User: The target is a bacterial VWFA domain-containing protein, possibly just one domain of it: MGFARWDSTDWSDYASSTSGRSREDVFARRSLDPDFDPRRIDMRESRDSDLNPQSNAIIIAFDETGSMGSIPDAFVREGLGTLVEEILNRRPVSDPHVMIMGLGDAWCDSAPLQVTQFEADIRIAEQLTRLWLEGGGGGNRFESYNLPWYFAACHTAIDCFEKRGRKGYLFTVGDEPPPPALLAAHVREVCGDALPRDLSTREVLAAAQRMYEVFHVVVEQGSYYRSDRGTVRRGWEALLGQRVLYLADYRRLAELIVSAIAVNEGSDAASVAGSWRGETAEVVARGLARLAPPEPPTRRSGWRNLFGGR

The starting design is a 70-residue minibinder: MSLLELARRFKRLFLADAKSPRPSDERRKEFEEFMREFDKELKKMPDADADDIFKFIRKMRRYKKRFRRL

Structure prediction before any mutation:
């Protein structure tokens, strides 16, 4: 349970303990950790505690497939730690609770979806080292990015929504287009759930959007995106509109995610981008360029009610 | 049959198990037979509403957790 407040000292201590070790020594997993296997997980919970009394759930699901090359390792070793640090420094939401998902290839026999717990302290760093970063196969257009949405909709319970009506955040990260559907057979195999039919990607997305603000980050350095930008852009923008963010430098993933959350929470996009230094500011500004400002609060049909419901 | 009714049938099975000692292999076999019929009934609902499906799955996960305890 993520019940302790995370601070920059906790992350620095972890980074120091692992900095003198080879990549192979730190990321030694060669198979799916049973604790991260969706078939063994009934619910992942993000709950308030004495130390984190107003938790806010954040899910980051990244594509581990071969079109991404070494990028998934960089996310785990560099980007996600920076995400935690920047959340603590900038506080785009209170008491953040972070869950990481790894997306594998559906043709891979072992780990098409890996799911950590929600954590608010140094234990998320330990869980990152337990992910299986094999980097196998290519993307499978039938089940890739909609599996995190399905899991979030059916297998998570979050106090920020249940107690306060505040949605969590869910980011998918990769370079391939969205699949058109989620097959019942794949859900049975990956999550152990029996569905009466296949689900369209829009149905799964709508379910996730009940509880989560959903974004997609396109990794422009991925080989699929570089080979077929049009298909990726059209597919994602048809589903998520202005919540499709384009990331020019994968090393800046954390900064873009933290900034997108801040903008969605009401901060000015130009001001948020300008708060970063050097190339980071440029990458963030570009990534936020399409993100629409929050709409002003409206009373439903307020002006119609004023005129007697015409 | 609706998804709601199918969930109630599954729930009744687990409530009966929770109130009495877990019999050995006989109850396990009965559960496996029930799940086969359950799967067949699910496939008869190809037009089920998506919202009902997601509610159903969340309910089934709660009931399945209780079965694993036994």
């Amino acid at each position: 349970m993520g019940f302790a407040r995370w601070d920059s000292t906790d992350w620095s201590d972890y980074a120091s303990s692992t900095s003198g070790r080879s990549r192979e020594d730190v990321f030694a997993r060669r198979s799916l950790d049973p604790d991260f296997d969706p078939r063994r997980i009934d619910m992942r919970e993000s709950r308030d505690s004495d130390l984190n009394p107003q938790s806010n759930a954040i899910i980051i699901a990244f594509d581990e497939t071969g079109s991404m090359g070494s990028i998934p390792d960089a996310f785990v070793r560099e980007g996600l730690g920076t995400l935690v640090e920047e959340i603590l420094n900038r506080r785009p939401v209170s008491d953040p609770h972070v869950m990481i998902m790894g997306l594998g290839d559906a043709w891979c026999d072992s780990a098409p979806l890996q799911v950590t717990q929600f954590e608010a302290d140094i234990r998320i760093a330990e869980q990152l080292t337990r992910l299986w970063l094999e980097g196998g196969g290519g993307g499978n257009r039938f089940e890739s990015y909609n599996l995190p949405w399905y899991f979030a909709a059916c297998h998570t319970a979050i106090d920020c929504f249940e107690k306060r009506g505040r949605k969590g955040y869910l980011f998918t990260v990769g370079d391939e287009p969205p699949p058109p559907a989620l097959l019942a057979a794949h859900v049975r195999e990956v999550c152990g759930d029996a569905l009466p039919r296949d689900l369209s990607t829009r149905e799964v997305l709508a379910a996730a959007q009940r509880m989560y603000e959903v974004f997609h980050v396109v990794v422009e350095q991925g080989s699929y995106y570089r080979s077929d930008r049009g298909t990726v852009r059209r597919g994602w923008e048809a589903l998520l509109g202005q919540r499709v963010l384009y990331l020019a430098d994968y090393r800046r993933l954390a900064e873009l995610i933290v900034s997108a959350i801040a903008v969605n929470e009401g901060s000015d996009a130009a001001s948020v981008a300008g708060s970063w230094r050097g190339e980071t500011a440029e990458v963030v500004a570009r990534g936020l360029a399409r993100l629409a400002p929050p709409e002003p609060p409206t009373r439903r049909s307020g002006w119609r009610n004023l005129f007697g419901g015409r | 049959m609706s998804l709601l009714e199918l969930a109630r049938r599954f729930k009744r099975l687990f409530l009966a198990d929770a109130k009495s000692p877990r019999p050995s292999d006989e109850r396990r076999k009965e559960f496996e037979e029930f799940m086969r019929e359950f799967d067949k009934e699910l496939k008869k609902m190809p037009d089920a509403d998506a919202d009902d499906i997601f509610k159903f799955i969340r309910k089934m996960r709660r009931y399945k957790k209780r079965f694993r305890r036994l």

Where does it sit?

Model: Mainly, its third helix lies across the target's Tyr150, Cys154, Leu195 and Leu199 and extends toward the acidic Asp42 and Asp193. All structures and binding effects here are computed, not measured. Each mutant is compared with the template, the best design so far.

User: Binder loop residue Pro46 grazes target Pro196 and Arg197, while Ile57 in helix 3 rests on Cys154, Asp193 and Leu195. Is binding worse after Pro46 to Thr and Ile57 to Met?

Model: Yes, predicted binding is far worse. Met57 keeps those partners and Thr46 brushes Arg197, but binder Arg61 loses its salt bridge to target Asp42. Added flexibility at either position might be responsible.

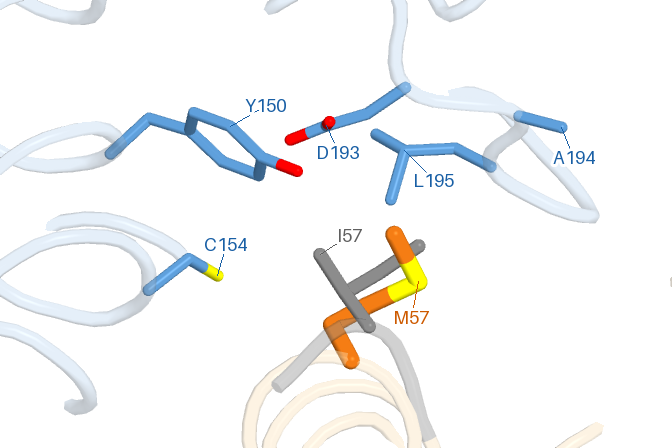
Ile57 to Met near target Cys154, Asp193 and Leu195, with the old side chain gray, the new orange and target residues blue. Here and below, any dashes link polar atoms that lie close in one sampled model; a bond that most other predictions lack is treated as absent in the text.

User: Phe54, in helix 3, contacts target Tyr150, Cys154, Leu199, Glu203, Val204 and Ala207. Does Phe54 to His leave binding unchanged?

Model: No, computed binding drops sharply, and the mutant cannot be placed reliably. A polar ring probably suits this largely hydrophobic pocket poorly.

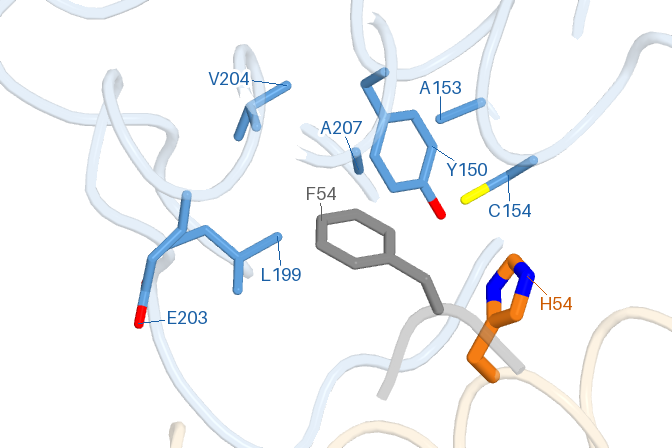
Phe54 to His, overlaid on the template's pose, near target Tyr150, Cys154 and Leu199.

User: Comment on whether Phe54 to Leu, in that same pocket, favours or disfavours binding.

Model: It favours predicted binding and becomes the template. Leu54 touches Tyr150, Cys154 and Leu199, and binder Pro46 gains a backbone hydrogen bond to target Arg197, though Asp51 loses its salt bridge to target Arg210. A smaller hydrophobic side chain may seat more comfortably.

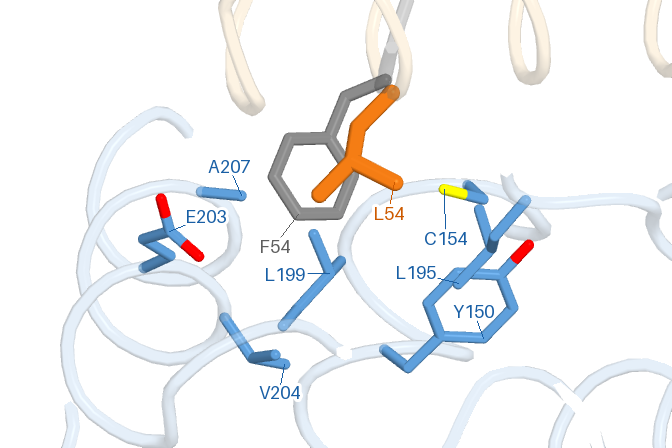
Phe54 to Leu near target Tyr150, Cys154 and Leu199.

User: Ile57 now rests on target Cys154. Neighbouring Arg58 touches Cys154 and Met211, hydrogen-bonds to the Thr156 backbone and pairs with Glu162. True or false: Ile57 to Val with Arg58 to His strengthens binding.

Model: False; modelled binding is much weaker, and the binder shifts. Val57 touches Cys154 and Asp193, while His58 trades arginine's partners for target Met43. Shortening both side chains may loosen the fit.

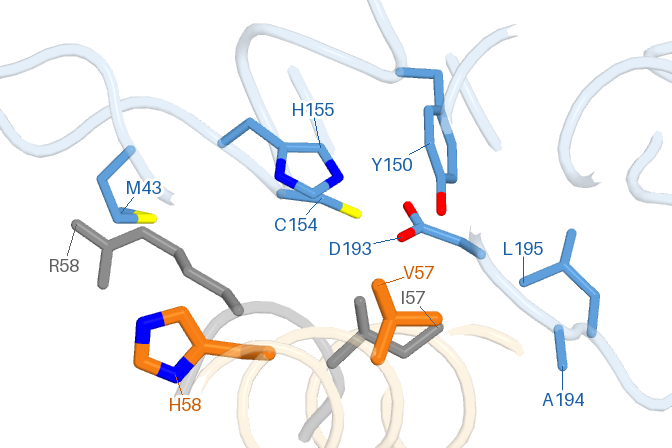
Ile57 to Val and Arg58 to His near target Met43, Cys154 and Asp193.

User: Leu54 occupies the target's Tyr150 pocket, and Arg58 reaches Glu162. Do Leu54 to Ala and Arg58 to Val make a worse binder?

Model: Yes, far worse by prediction, with no dependable placement. Alanine probably underfills the pocket and valine is a poor helix former, but their effects cannot be separated.

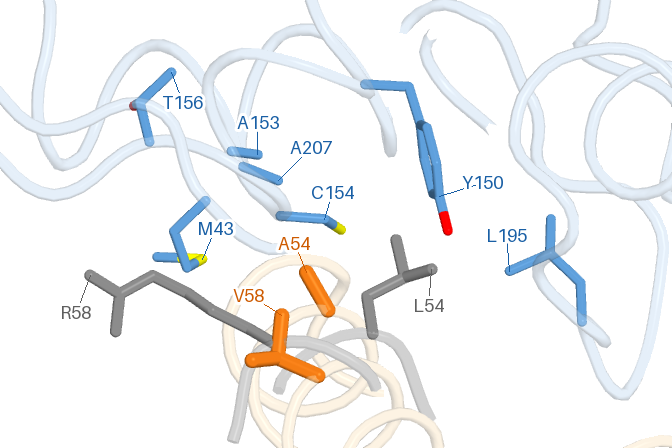
Leu54 to Ala and Arg58 to Val near target Tyr150, Cys154 and Thr156.

User: Binder Leu42, in helix 2, lies against target Ala194, Leu195 and Pro196, and Leu54 against Tyr150, Cys154 and Leu199. Do Leu42 to Tyr and Leu54 to Met leave binding unchanged?

Model: No, predicted binding falls steeply. Both keep their partners, with Tyr42 adding a hydrogen bond to the Ala194 backbone and Met54 reaching Val204 and Ala207. However, binder Arg58 loses target Glu162. Either replacement might disturb how the helices settle.

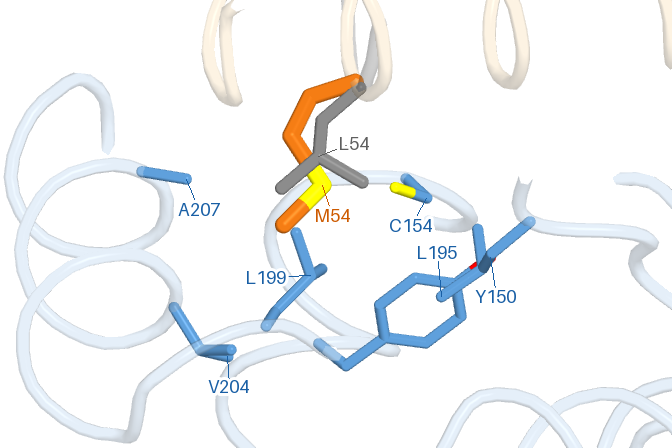
Leu54 to Met near target Tyr150, Leu199, Val204 and Ala207.

User: Binder loop residue Met45 skims target Pro196, and Arg58 contacts Cys154, Thr156, Glu162 and Met211. Comment on Met45 to Val with Arg58 to Val.

Model: The pair strongly disfavours computed binding, leaving no trustworthy pose. Both mutants carrying Val58 fare badly, which casts suspicion on it without isolating it.

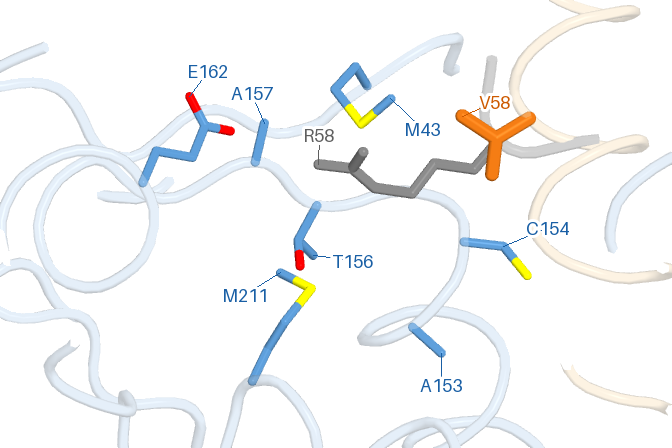
Arg58 to Val near target Cys154, Thr156, Glu162 and Met211.

User: Lys64, late in helix 3, forms a salt bridge with target Asp42. True or false: Lys64 to Tyr strengthens binding.

Model: False; binding is predicted to weaken. Tyr64 still touches Asp42 but cannot pair with its charge, which likely explains the loss.

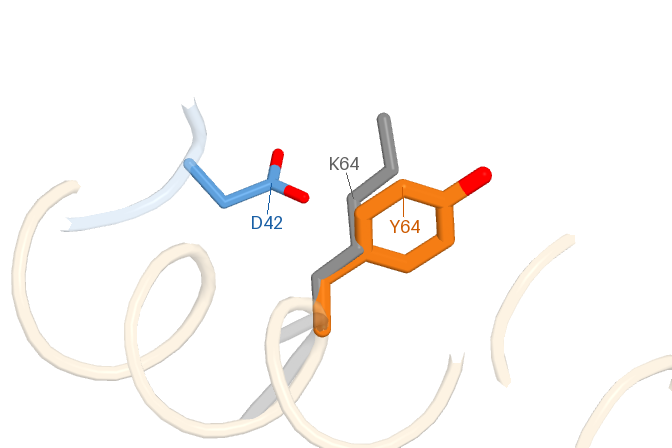
Lys64 to Tyr beside target Asp42.

User: Leu54 sits in the hydrophobic pocket. Lys65, in helix 3, touches target Met43, hydrogen-bonds to its backbone and pairs with Glu45. Is binding worse after Leu54 to Lys and Lys65 to Asn?

Model: Yes, it is expected to be much worse, and no convincing complex emerges. Burying a charge at 54 is a plausible cause, though Asn65 may contribute.

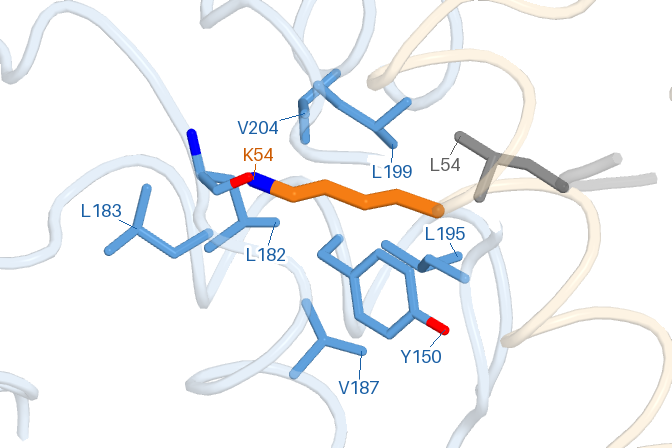
Leu54 to Lys, overlaid on the template's pose, near target Tyr150, Leu195 and Leu199.

User: Arg61, in helix 3, pairs with target Asp42 and Asp193, touches His155 and hydrogen-bonds to the Cys191 and Gly192 backbones. Lys65 engages Met43 and Glu45. Do Arg61 to Phe and Lys65 to Tyr leave binding unchanged?

Model: No, modelled binding drops heavily, and the binder's position becomes uncertain. Phenylalanine cannot make any of arginine's polar bonds, so it is the likelier cause, though both changed together.

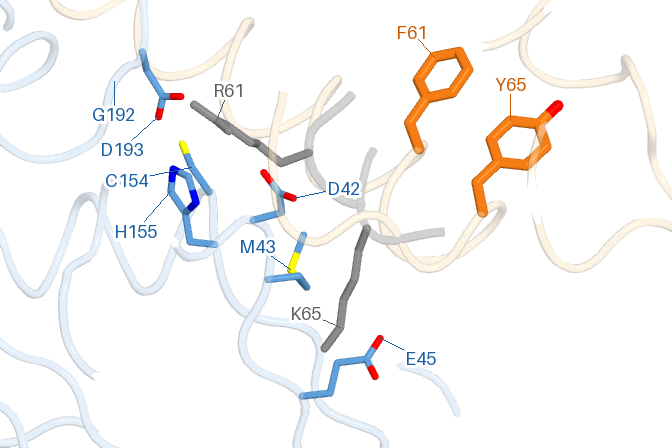
Arg61 to Phe and Lys65 to Tyr, overlaid on the template's pose, near target Asp42, Glu45 and Asp193.

User: Comment on Arg58 to Tyr alone, at the position contacting target Cys154, Thr156, Glu162 and Met211.

Model: It neither favours nor disfavours predicted binding, so the template stays. Tyr58 lies against Met43 and Cys154. The Glu162 salt bridge appears dispensable, perhaps because a large ring compensates through packing.

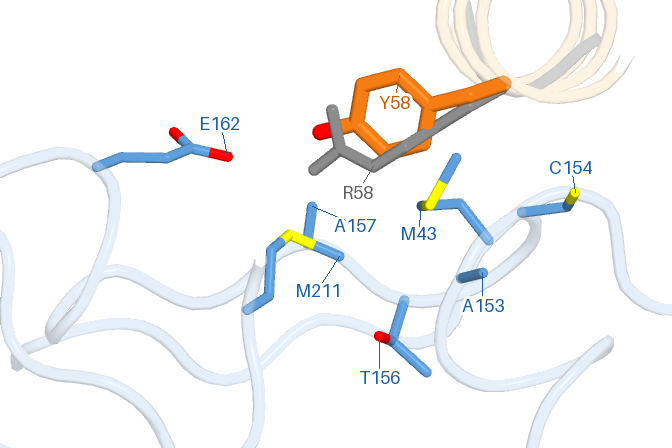
Arg58 to Tyr near target Met43, Cys154 and Glu162.

User: Lys65 engages target Met43 and Glu45, and Arg69, near the binder's end, grazes Glu45. True or false: Lys65 to Phe with Arg69 to Gln strengthens binding.

Model: False; computed binding is essentially unchanged. Phe65 covers Asp42, Met43 and Glu45, while Gln69 has no lasting contact. Ring packing may offset the lost salt bridge.

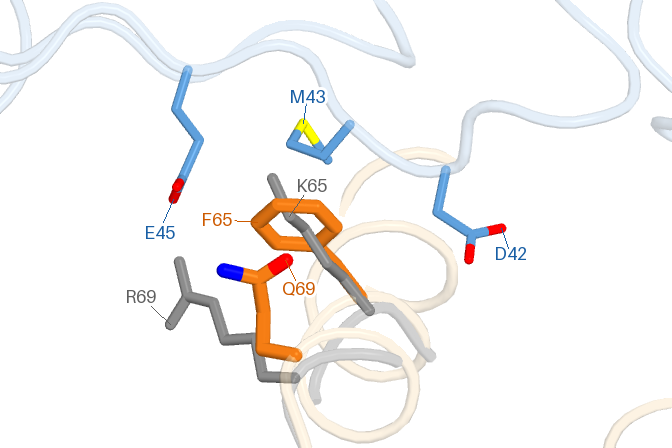
Lys65 to Phe and Arg69 to Gln near target Asp42, Met43 and Glu45.

User: Lys64 pairs with target Asp42. Does Lys64 to Arg make a worse binder?

Model: No, it is predicted to bind about the same. Arg64 keeps the salt bridge that tyrosine loses, suggesting that positive charge is what matters here.

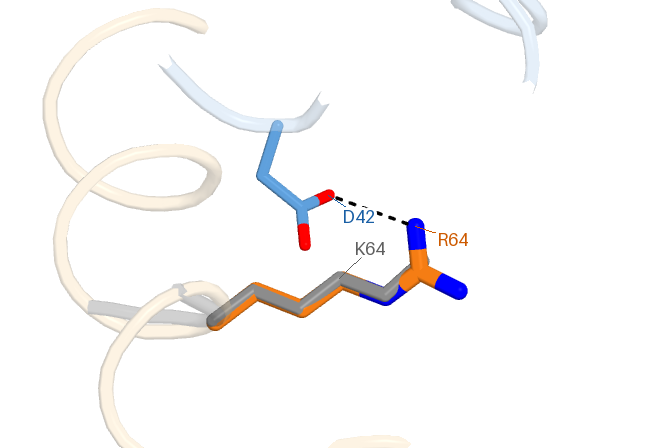
Lys64 to Arg beside target Asp42.

User: Pro46, in the loop, hydrogen-bonds through its backbone to target Arg197. Does Pro46 to Glu leave binding unchanged?

Model: No, predicted binding goes down. Glu46 keeps that bond, binder Asp51 regains target Arg210, and binder Leu42 loses target Leu195. These contacts offer no clear explanation; proline may usefully stiffen the loop.

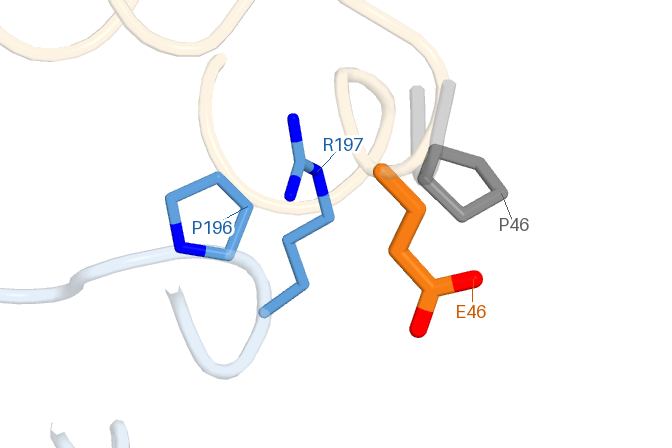
Pro46 to Glu near target Pro196 and Arg197.

User: Leu6, in helix 1, has no stable target contact, while Lys65 engages Met43 and Glu45. Comment on Leu6 to Phe with Lys65 to His.

Model: The pair favours modelled binding and becomes the template. Phe6 stays off the interface, while His65 touches Asp42 and Met43 and hydrogen-bonds to Glu45. Binder Met45, Ile53 and Ile57 gain contacts with target Pro196, Arg197 and Leu195, respectively. Histidine may combine packing with polar bonding, or Phe6 may adjust the fold; neither can take sole credit.

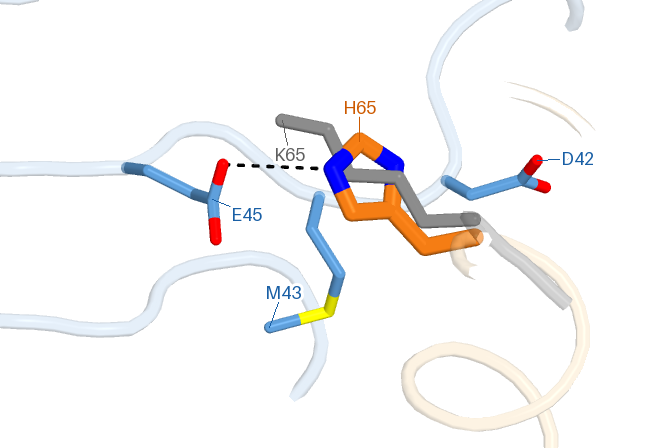
Lys65 to His near target Asp42, Met43 and Glu45.

User: In helix 3, Ile53 rests on target Pro196 and Arg197, and Lys55 sits near the like-charged Arg210. True or false: Ile53 to Leu with Lys55 to Arg strengthens binding.

Model: False; expected binding hardly changes. Leu53 keeps Pro196 but loses Arg197, and Arg55 leans on Arg210. Both swaps preserve the side chain's character, which probably explains the tolerance.

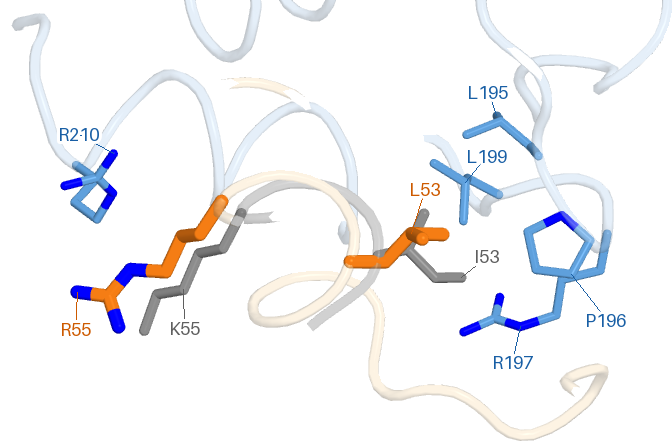
Ile53 to Leu and Lys55 to Arg near target Pro196, Arg197 and Arg210.

User: With Lys55 still facing target Arg210, is binding worse after Lys55 to Arg alone?

Model: No, it is about the same by prediction. Arg55 touches Arg210, but any repulsion presumably remains.

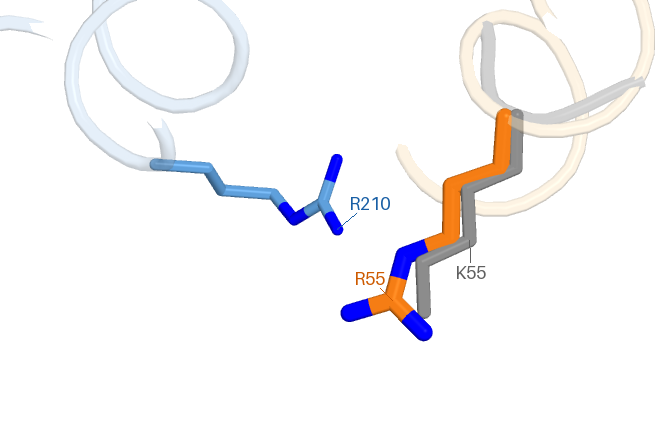
Lys55 to Arg beside target Arg210.

User: Which design is best overall?

Model: The one carrying Leu6 to Phe, Phe54 to Leu and Lys65 to His, with a confidently modelled interface and far better predicted binding than the start: MSLLEFARRFKRLFLADAKSPRPSDERRKEFEEFMREFDKELKKMPDADADDILKFIRKMRRYKHRFRRL

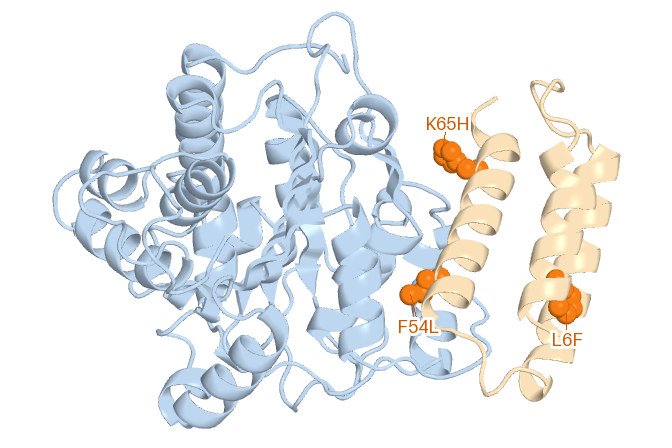
The final complex, target pale blue and binder pale orange, with side chains that differ from the start as orange spheres.

User: What does this target want from a binder?

Model: The predictions favour a hydrophobic centre flanked by charge pairs. Binder Leu54 fills the pocket at target Tyr150, Cys154 and Leu199, while Leu42, Ile53 and Ile57 cover the target's loop from Asp193 to Arg197. The target's acidic patch suits Arg61, Arg68 and a positive residue at 64. Binder position 58 accepts arginine or tyrosine, and 65 accepts lysine or a ring, with histidine in the best design, alongside Phe6.

They argue against histidine at 54, losing the charge at 64 and replacing Pro46. With less certainty, since these come only in pairs, they also discourage alanine, lysine or methionine at 54, tyrosine at 42, valine or histidine at 58, and replacing Ile57 or Arg61.